User: A leucine near the end of my target, the hydrogenase maturation factor HypA from Actinomycetota, sits against a cluster of hydrophobic side chains on a 65-residue minibinder.

Target: MHELSIAQSMVDAVLEQTATDRVVAVHLELGKLSGVEVDSIRFCFDVVTRGTRLEGARLSIEQPAGQGRCRRCGTRFPVTSLLSECSCGSLDVELSSGDQVRIRHVEVKRDVRDLRV

Starting binder: MLTPEEYAKAKDVTDEDGNTYKAVDKKDENGNDYTVFVRETPKKIYVLLYYPDEDYPRLIIYLPQ

Predicted structure:
Amino acid sequence: MHELSIAQSMVDAVLEQTATDRVVAVHLELGKLSGVEVDSIRFCFDVVTRGTRLEGARLSIEQPAGQGRCRRCGTRFPVTSLLSECSCGSLDVELSSGDQVRIRHVEVKRDVRDLRV
Amino acid sequence: MLTPEEYAKAKDVTDEDGNTYKAVDKKDENGNDYTVFVRETPKKIYVLLYYPDEDYPRLIIYLPQ
Repeated sequence: MHELSIAQSMVDAVLEQTATDRVVAVHLELGKLSGVEVDSIRFCFDVVTRGTRLEGARLSIEQPAGQGRCRRCGTRFPVTSLLSECSCGSLDVELSSGDQVRIRHVEVKRDVRDLRV
Repeated sequence: MLTPEEYAKAKDVTDEDGNTYKAVDKKDENGNDYTVFVRETPKKIYVLLYYPDEDYPRLIIYLPQ
């Protein structure tokens, strides 16, 4: 359900940012703390892109861990769940990333004749 | 993207529309030659990968933020 809305928003953003180019690939960053299911987003992406310049584009998905910093001992460590514990035993952990859902880059087809040598 | 060292040695190249790119020759992990052209703007980073035996450069657009 919300994966469909996410996919639609992402595809709309790609269409706006790529003018009229045919889109060959989309690289999605899907943080492990986002709650978004990979199989669901892939299915929604296929549905939403039909009839658009993104139809048939390869969807590459990266799932980075979140980043936590223990306020007790200062240790920085990767976080894959919303409940996290430092190796020192503290639960006082500052989360700085991991819930992101965003497009990092796209590959398009464009004739760039000016750079031919 | 280019490393700081690559930026330091890159050549400036301008297209017909006046867009300026940093250009550097590189080798991929298999030893194949290619040229990277990078143009950074406030909202987008354009990376063109030109392989000599390909008809069109590969254009990658990075959306930072």

What holds the two together?

Model: Every structure and binding outcome here is computed, and none is measured. That leucine, target Leu115, rests against binder Val13, Tyr21, Phe37 and Leu48. The binder's last strand also pairs with a target strand: Leu59, Ile61 and Leu63 form backbone hydrogen bonds with target Val108, Val106 and Arg104, respectively. This binder is our initial working design.

User: Give a verdict on a binder mutant with isoleucine in place of Val13, leucine in place of Pro57, lysine in place of Leu59 and valine in place of Ile61: tighter, looser or the same?

Model: Much looser, by prediction. In the working design, Val13 touches target Leu115, Pro57 touches target Val112, and Leu59 and Ile61 share target Val108. The mutant has no reliable placement. Adding charge and trimming a side chain may spoil the strand's hydrophobic packing, but no single mutation can be blamed.

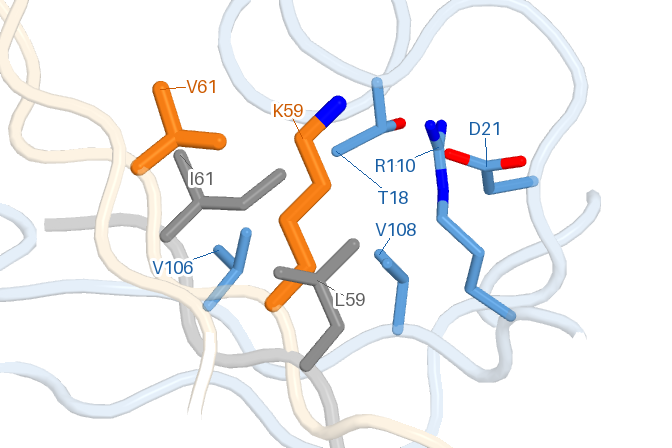
Lysine in place of Leu59 and valine in place of Ile61 near target Val106, Val108 and Arg110, with old side chains gray, new ones orange and target residues blue. Dashes in these pictures mark polar contacts in a single prediction; the discussion ignores those that don't recur across predictions.

User: True or false: leucine in place of Tyr21 changes binding very little.

Model: False; predicted binding deteriorates. Tyr21 lies against target Leu115, and with leucine the binding mode becomes uncertain. Both residues offer hydrophobic surface, so the ring's reach or flat shape may matter.

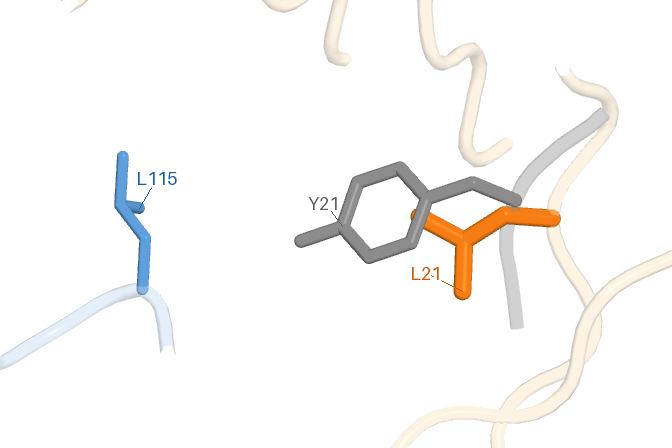
Leucine in place of Tyr21, beside target Leu115.

User: Take phenylalanine in place of each of Leu48, Tyr56 and Leu63, with threonine in place of Ile61. Is that tighter or looser than the working design?

Model: It is predicted to be far looser. Leu48 normally meets target Val112 and Leu115, Ile61 meets target Val106 and Val108, and Leu63 meets target Gln17 and Ile103, while Tyr56 only grazes the target. No dependable complex emerges, perhaps because several packing sites change at once, one becoming polar.

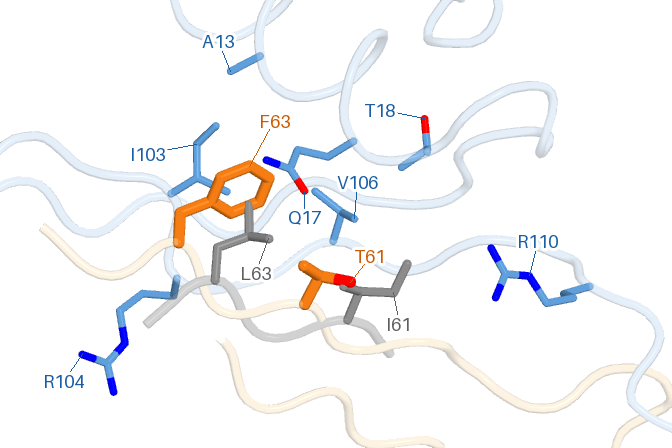
Phenylalanine in place of Leu63 and threonine in place of Ile61, with target Gln17, Ile103 and Val106.

User: Can I order histidine in place of Asp17, valine in place of Phe37, and asparagine in place of both Lys44 and Tyr56 without losing binding?

Model: No, binding is expected to drop. Lys44 hydrogen-bonds to the backbone of target Gln17, and Phe37 contacts target Leu115; binder Asp17 and Tyr56 have little contact to lose. Shorter side chains at 37 and 44 may not reach their partners, though the mutant's position is too uncertain to tell.

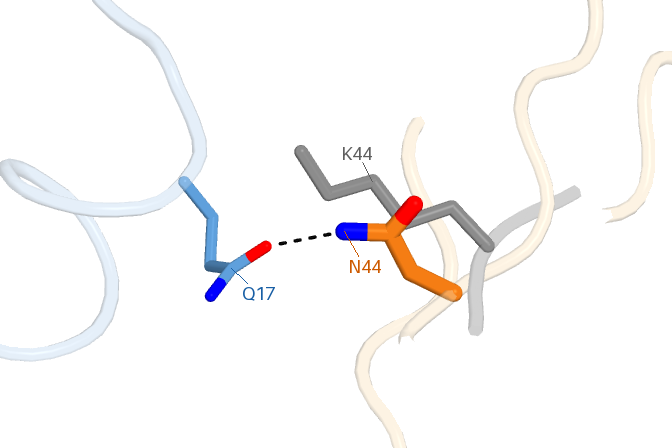
Asparagine in place of Lys44, beside target Gln17.

User: Evaluate phenylalanine in place of Ile61 alone: better, worse or equivalent?

Model: A much worse binder in the prediction. Ile61 sits in the middle of the paired strand, against target Val106 and Val108, and the mutant finds no convincing fit. Isoleucine's branched side chain favors strands, and its particular shape probably suits those valines better than a broad ring does.

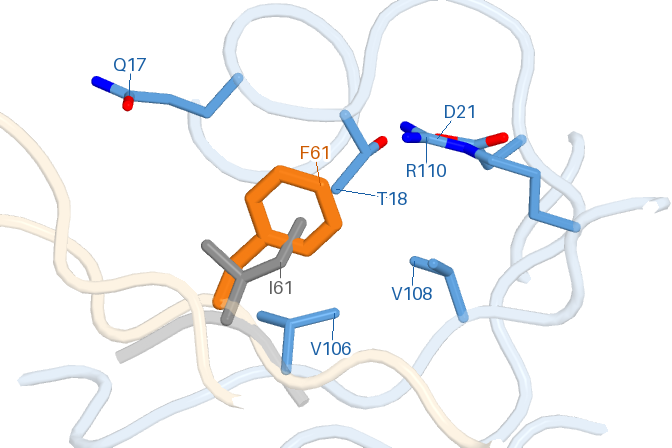
Phenylalanine in place of Ile61, with target Thr18, Val106 and Val108.

User: Classify lysine in place of Asp15, threonine in place of Leu48, glutamine in place of Leu63 and glutamate in place of Gln65: enhancing, neutral or detrimental?

Model: Strongly detrimental to computed affinity. Asp15 and Gln65 only brush the target, whereas Leu48 covers target Val112 and Leu115, and Leu63 covers target Ile103. Making both leucines polar plausibly weakens both ends of the interface, though there is no trustworthy complex to inspect.

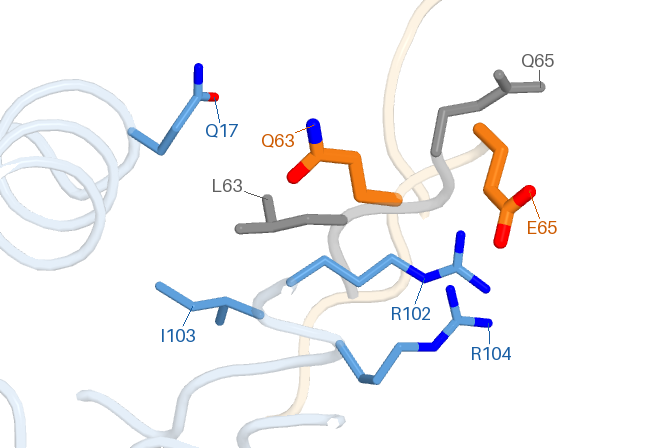
Glutamine in place of Leu63 and glutamate in place of Gln65, overlaid on the working design's pose near target Gln17, Arg102 and Ile103.

User: What is the verdict on proline in place of Glu16, valine in place of both Tyr46 and Leu63, and phenylalanine in place of Tyr56?

Model: Much looser, as modelled. Of these, only Leu63 has substantial contacts, and the mutant's are unresolved. Valine may fall short of target Gln17 and Ile103, or proline may distort its loop.

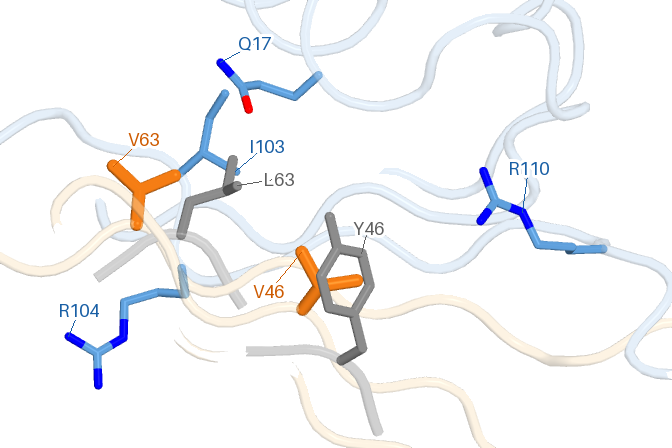
Valine in place of both Leu63 and Tyr46, with target Gln17, Ile103 and Arg110.

User: True or false: little changes with lysine in place of Glu16, arginine in place of Pro57, phenylalanine in place of Tyr62 and methionine in place of Leu63.

Model: False; predicted binding falls sharply. Pro57 normally rests on target Val112, Tyr62 on target His105 and Leu63 on target Ile103. The mutant cannot be placed reliably. One possible cost is the added positive charge near target Arg110 and Arg113.

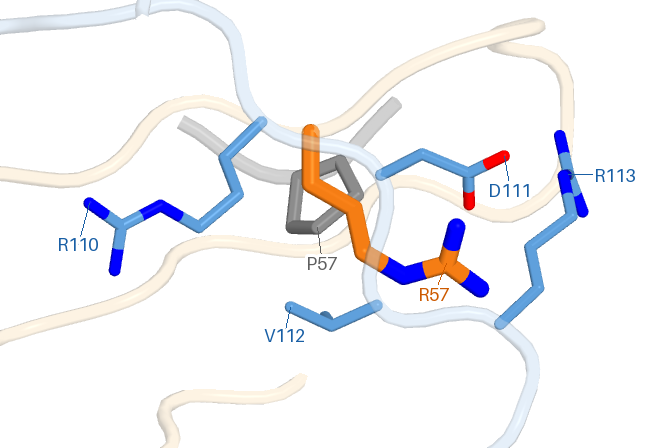
Arginine in place of Pro57, with target Arg110, Asp111, Val112 and Arg113.

User: Is lysine in place of Glu16, by itself, tighter or looser than the working design?

Model: Far looser, the prediction says. Glu16 makes only glancing contact with target Arg113, yet this charge reversal leaves no well-defined complex. So faint a contact does not explain so large a loss.

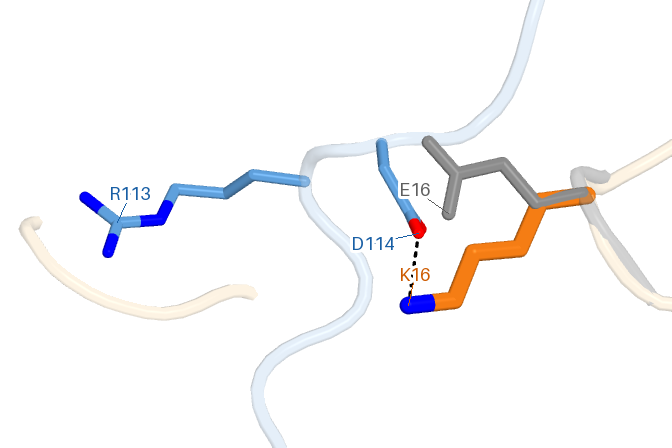
Lysine in place of Glu16, near target Arg113 and Asp114.

User: Can I safely order lysine in place of Glu16, alanine in place of both Thr35 and Lys44, and phenylalanine in place of Leu63?

Model: No, modelled binding drops. Lys16 forms a salt bridge with target Asp114, and Phe63 adds target Val14 and Val106 to leucine's contacts. However, Ala44 loses the hydrogen bond to target Gln17, while Ile60 and Ile61 slip off target Glu107 and Val108. Position 35 has no steady contact either way. The losses apparently outweigh the gains, even with new polar contacts from binder Lys43 and Tyr46.

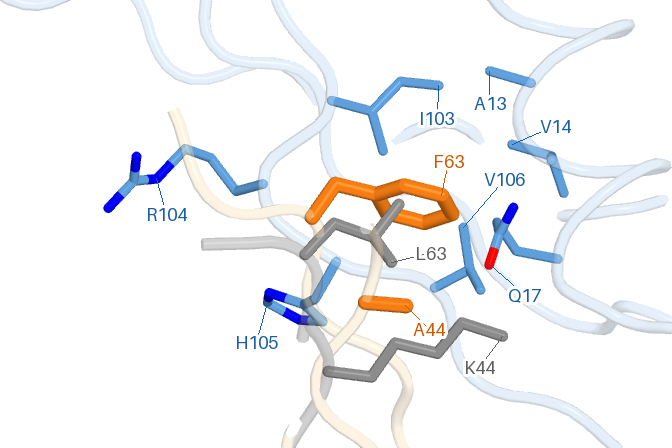
Phenylalanine in place of Leu63 and alanine in place of Lys44, with target Val14, Gln17, Ile103 and Val106.

User: Evaluate tyrosine in place of both Phe37 and Pro57, with asparagine in place of both Tyr56 and Arg58.

Model: A far worse binder, by computation. Phe37 and Pro57 contact target Leu115 and Val112, respectively, while Tyr56 and binder Arg58 hardly reach the target. The larger tyrosines might disturb that hydrophobic patch, but the new arrangement is unclear.

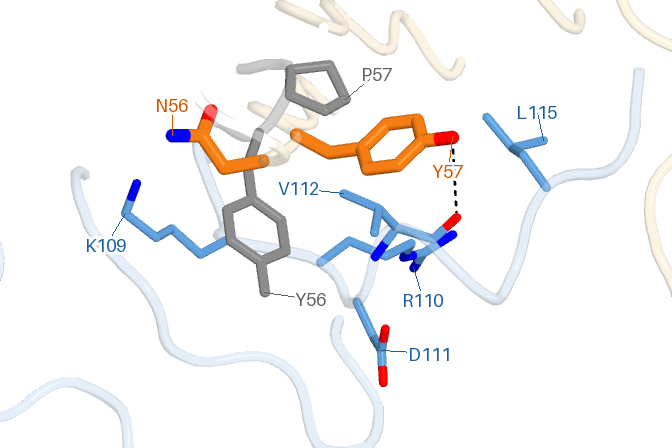
Tyrosine in place of Pro57 and asparagine in place of Tyr56, with target Asp111, Val112 and Leu115.

User: How would you classify lysine in place of both Asp15 and Tyr56, asparagine in place of Lys44 and threonine in place of Leu59?

Model: Highly detrimental to predicted affinity. The mutant gives up the lysine that bonds to target Gln17 and the leucine that lies against target Val108 and Arg110. Either could matter, as could the added positive charge; no credible pose is available to distinguish them.

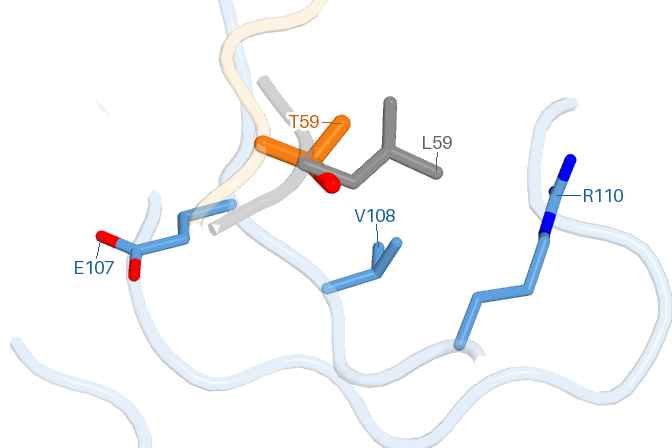
Threonine in place of Leu59, overlaid on the working design's pose near target Glu107, Val108 and Arg110.

User: Give a verdict on phenylalanine in place of Leu63 alone: tighter, looser or the same?

Model: Much tighter, by prediction, and this becomes the working design. Phe63 keeps the backbone bond to target Arg104 and the contacts with target Gln17 and Ile103, and also reaches target His105 and Val106. The ring seems to fill space that leucine leaves open. Elsewhere, binder Glu16 gains a salt bridge with target Arg113, and Tyr50 bonds to that arginine's backbone. In the earlier mutants containing Phe63, the accompanying mutations presumably mask its benefit.

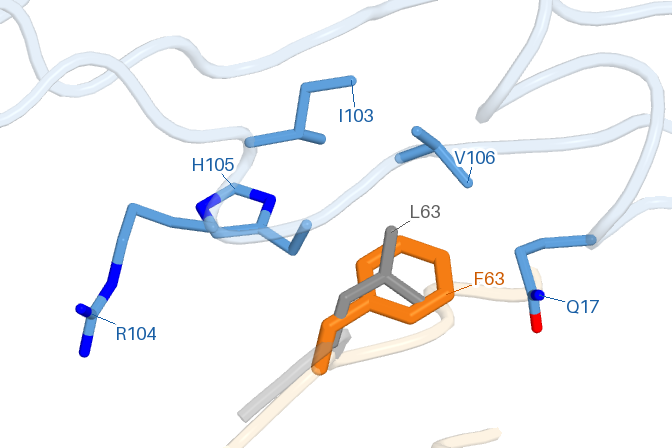
Phenylalanine in place of Leu63, with target Gln17, Ile103, His105 and Val106.

User: True or false: binding changes little with methionine in place of Tyr21, tryptophan in place of Thr35, asparagine in place of Arg58 and alanine in place of Ile61.

Model: False; computed binding deteriorates greatly. The mutations remove the Tyr21 ring beside target Leu115, binder Arg58's salt bridge with target Glu107, and most of the Ile61 side chain against target Val108. Thr35 only skims target Arg116. The mutant has no settled pose, and any of these changes could contribute.

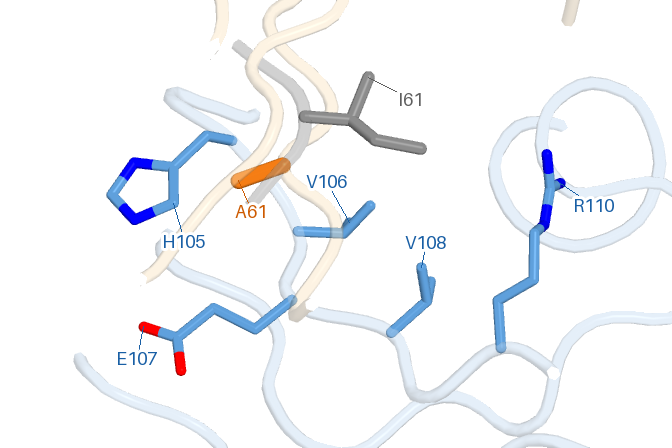
Alanine in place of Ile61, with target Val106 and Val108.

User: Is the binder tighter or looser with aspartate in place of Glu16, methionine in place of Ile60, valine in place of Ile61 and leucine in place of Phe63?

Model: It is expected to be far looser. This undoes the helpful phenylalanine, shortens the partners of target Arg113 and Val108, and replaces the isoleucine lying across target His105 and Glu107. Losing the ring probably contributes, although the new contacts are uncertain.

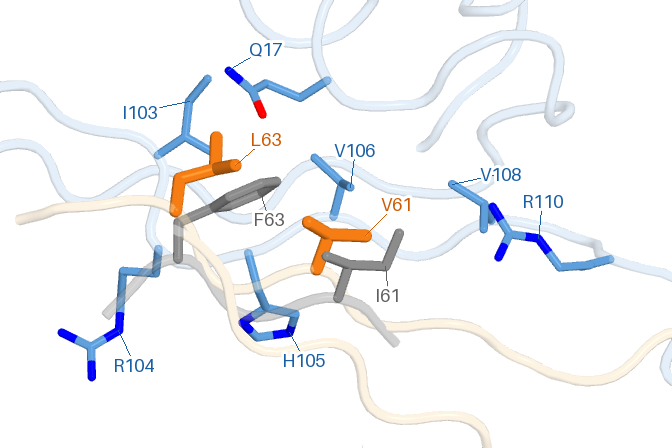
Leucine in place of Phe63 and valine in place of Ile61, with target Gln17, Ile103, Val106 and Val108.

User: Can I order lysine in place of Glu16, tyrosine in place of Val36, tryptophan in place of Tyr50 and valine in place of Leu59 without losing binding?

Model: Yes, binding is predicted to improve, and all these mutations join the working design. Tyr50 hydrogen-bonds to the backbone of target Arg113 and Leu115; Trp50 instead spreads across target Val112, Arg113, Leu115 and Arg116. Lys16 trades the salt bridge with target Arg113 for packing and a backbone hydrogen bond with target Asp114. Val59 keeps target Val108 but loses target Arg110, and position 36 stays out of steady contact. Binder Val13 and Asp15 also gain contact with target Leu115.

Tryptophan's broad ring may drive the gain, but no mutant isolates it. Lys16 is harmful alone in the starting design, so it may be merely tolerated here.

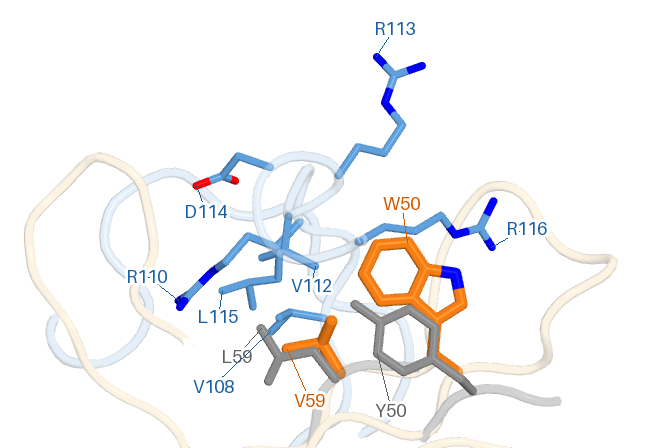
Tryptophan in place of Tyr50 and valine in place of Leu59, with target Val108, Val112, Arg113, Leu115 and Arg116.

User: Which design comes out best overall?

Model: The current working design, predicted to bind far better than the start. It carries Lys16, Tyr36, Trp50, Val59 and Phe63.

Final binder: MLTPEEYAKAKDVTDKDGNTYKAVDKKDENGNDYTYFVRETPKKIYVLLWYPDEDYPRVIIYFPQ

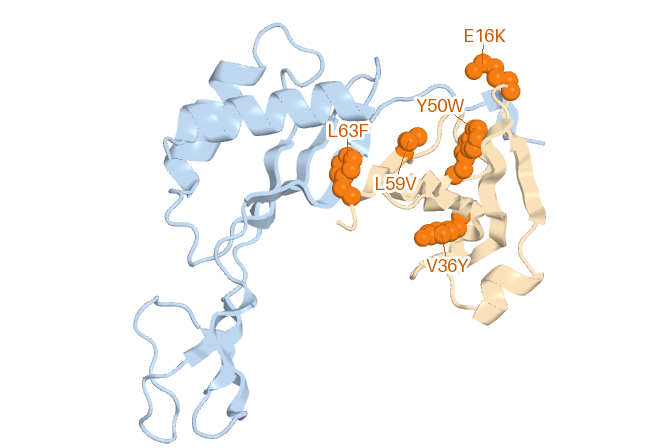
The whole final complex, with the target pale blue, the binder pale orange and side chains that differ from the start as orange spheres.

User: So what does this target want from a binder?

Model: The predictions favor a strand paired with target Arg104, Val106 and Val108, bearing leucine or valine at 59, isoleucine at 61 and phenylalanine at 63, the clearest single gain. On that strand's other face, Arg58, Ile60 and Tyr62 cover target Glu107 and His105, while Lys44 on the neighboring strand hydrogen-bonds to target Gln17.

They also favor a hydrophobic cradle for target Val112 and Leu115, with aromatic residues at 21, 37 and 50, supported by Val13, Leu48 and Pro57.

They argue directly against phenylalanine at 61 and leucine at 21, and suggest that lysine at 16 depends on its surroundings. Polar replacements at 48, 57, 59, 61 and 63, and shorter side chains at 44 and 61, also look best avoided, though that evidence comes only from combined mutations.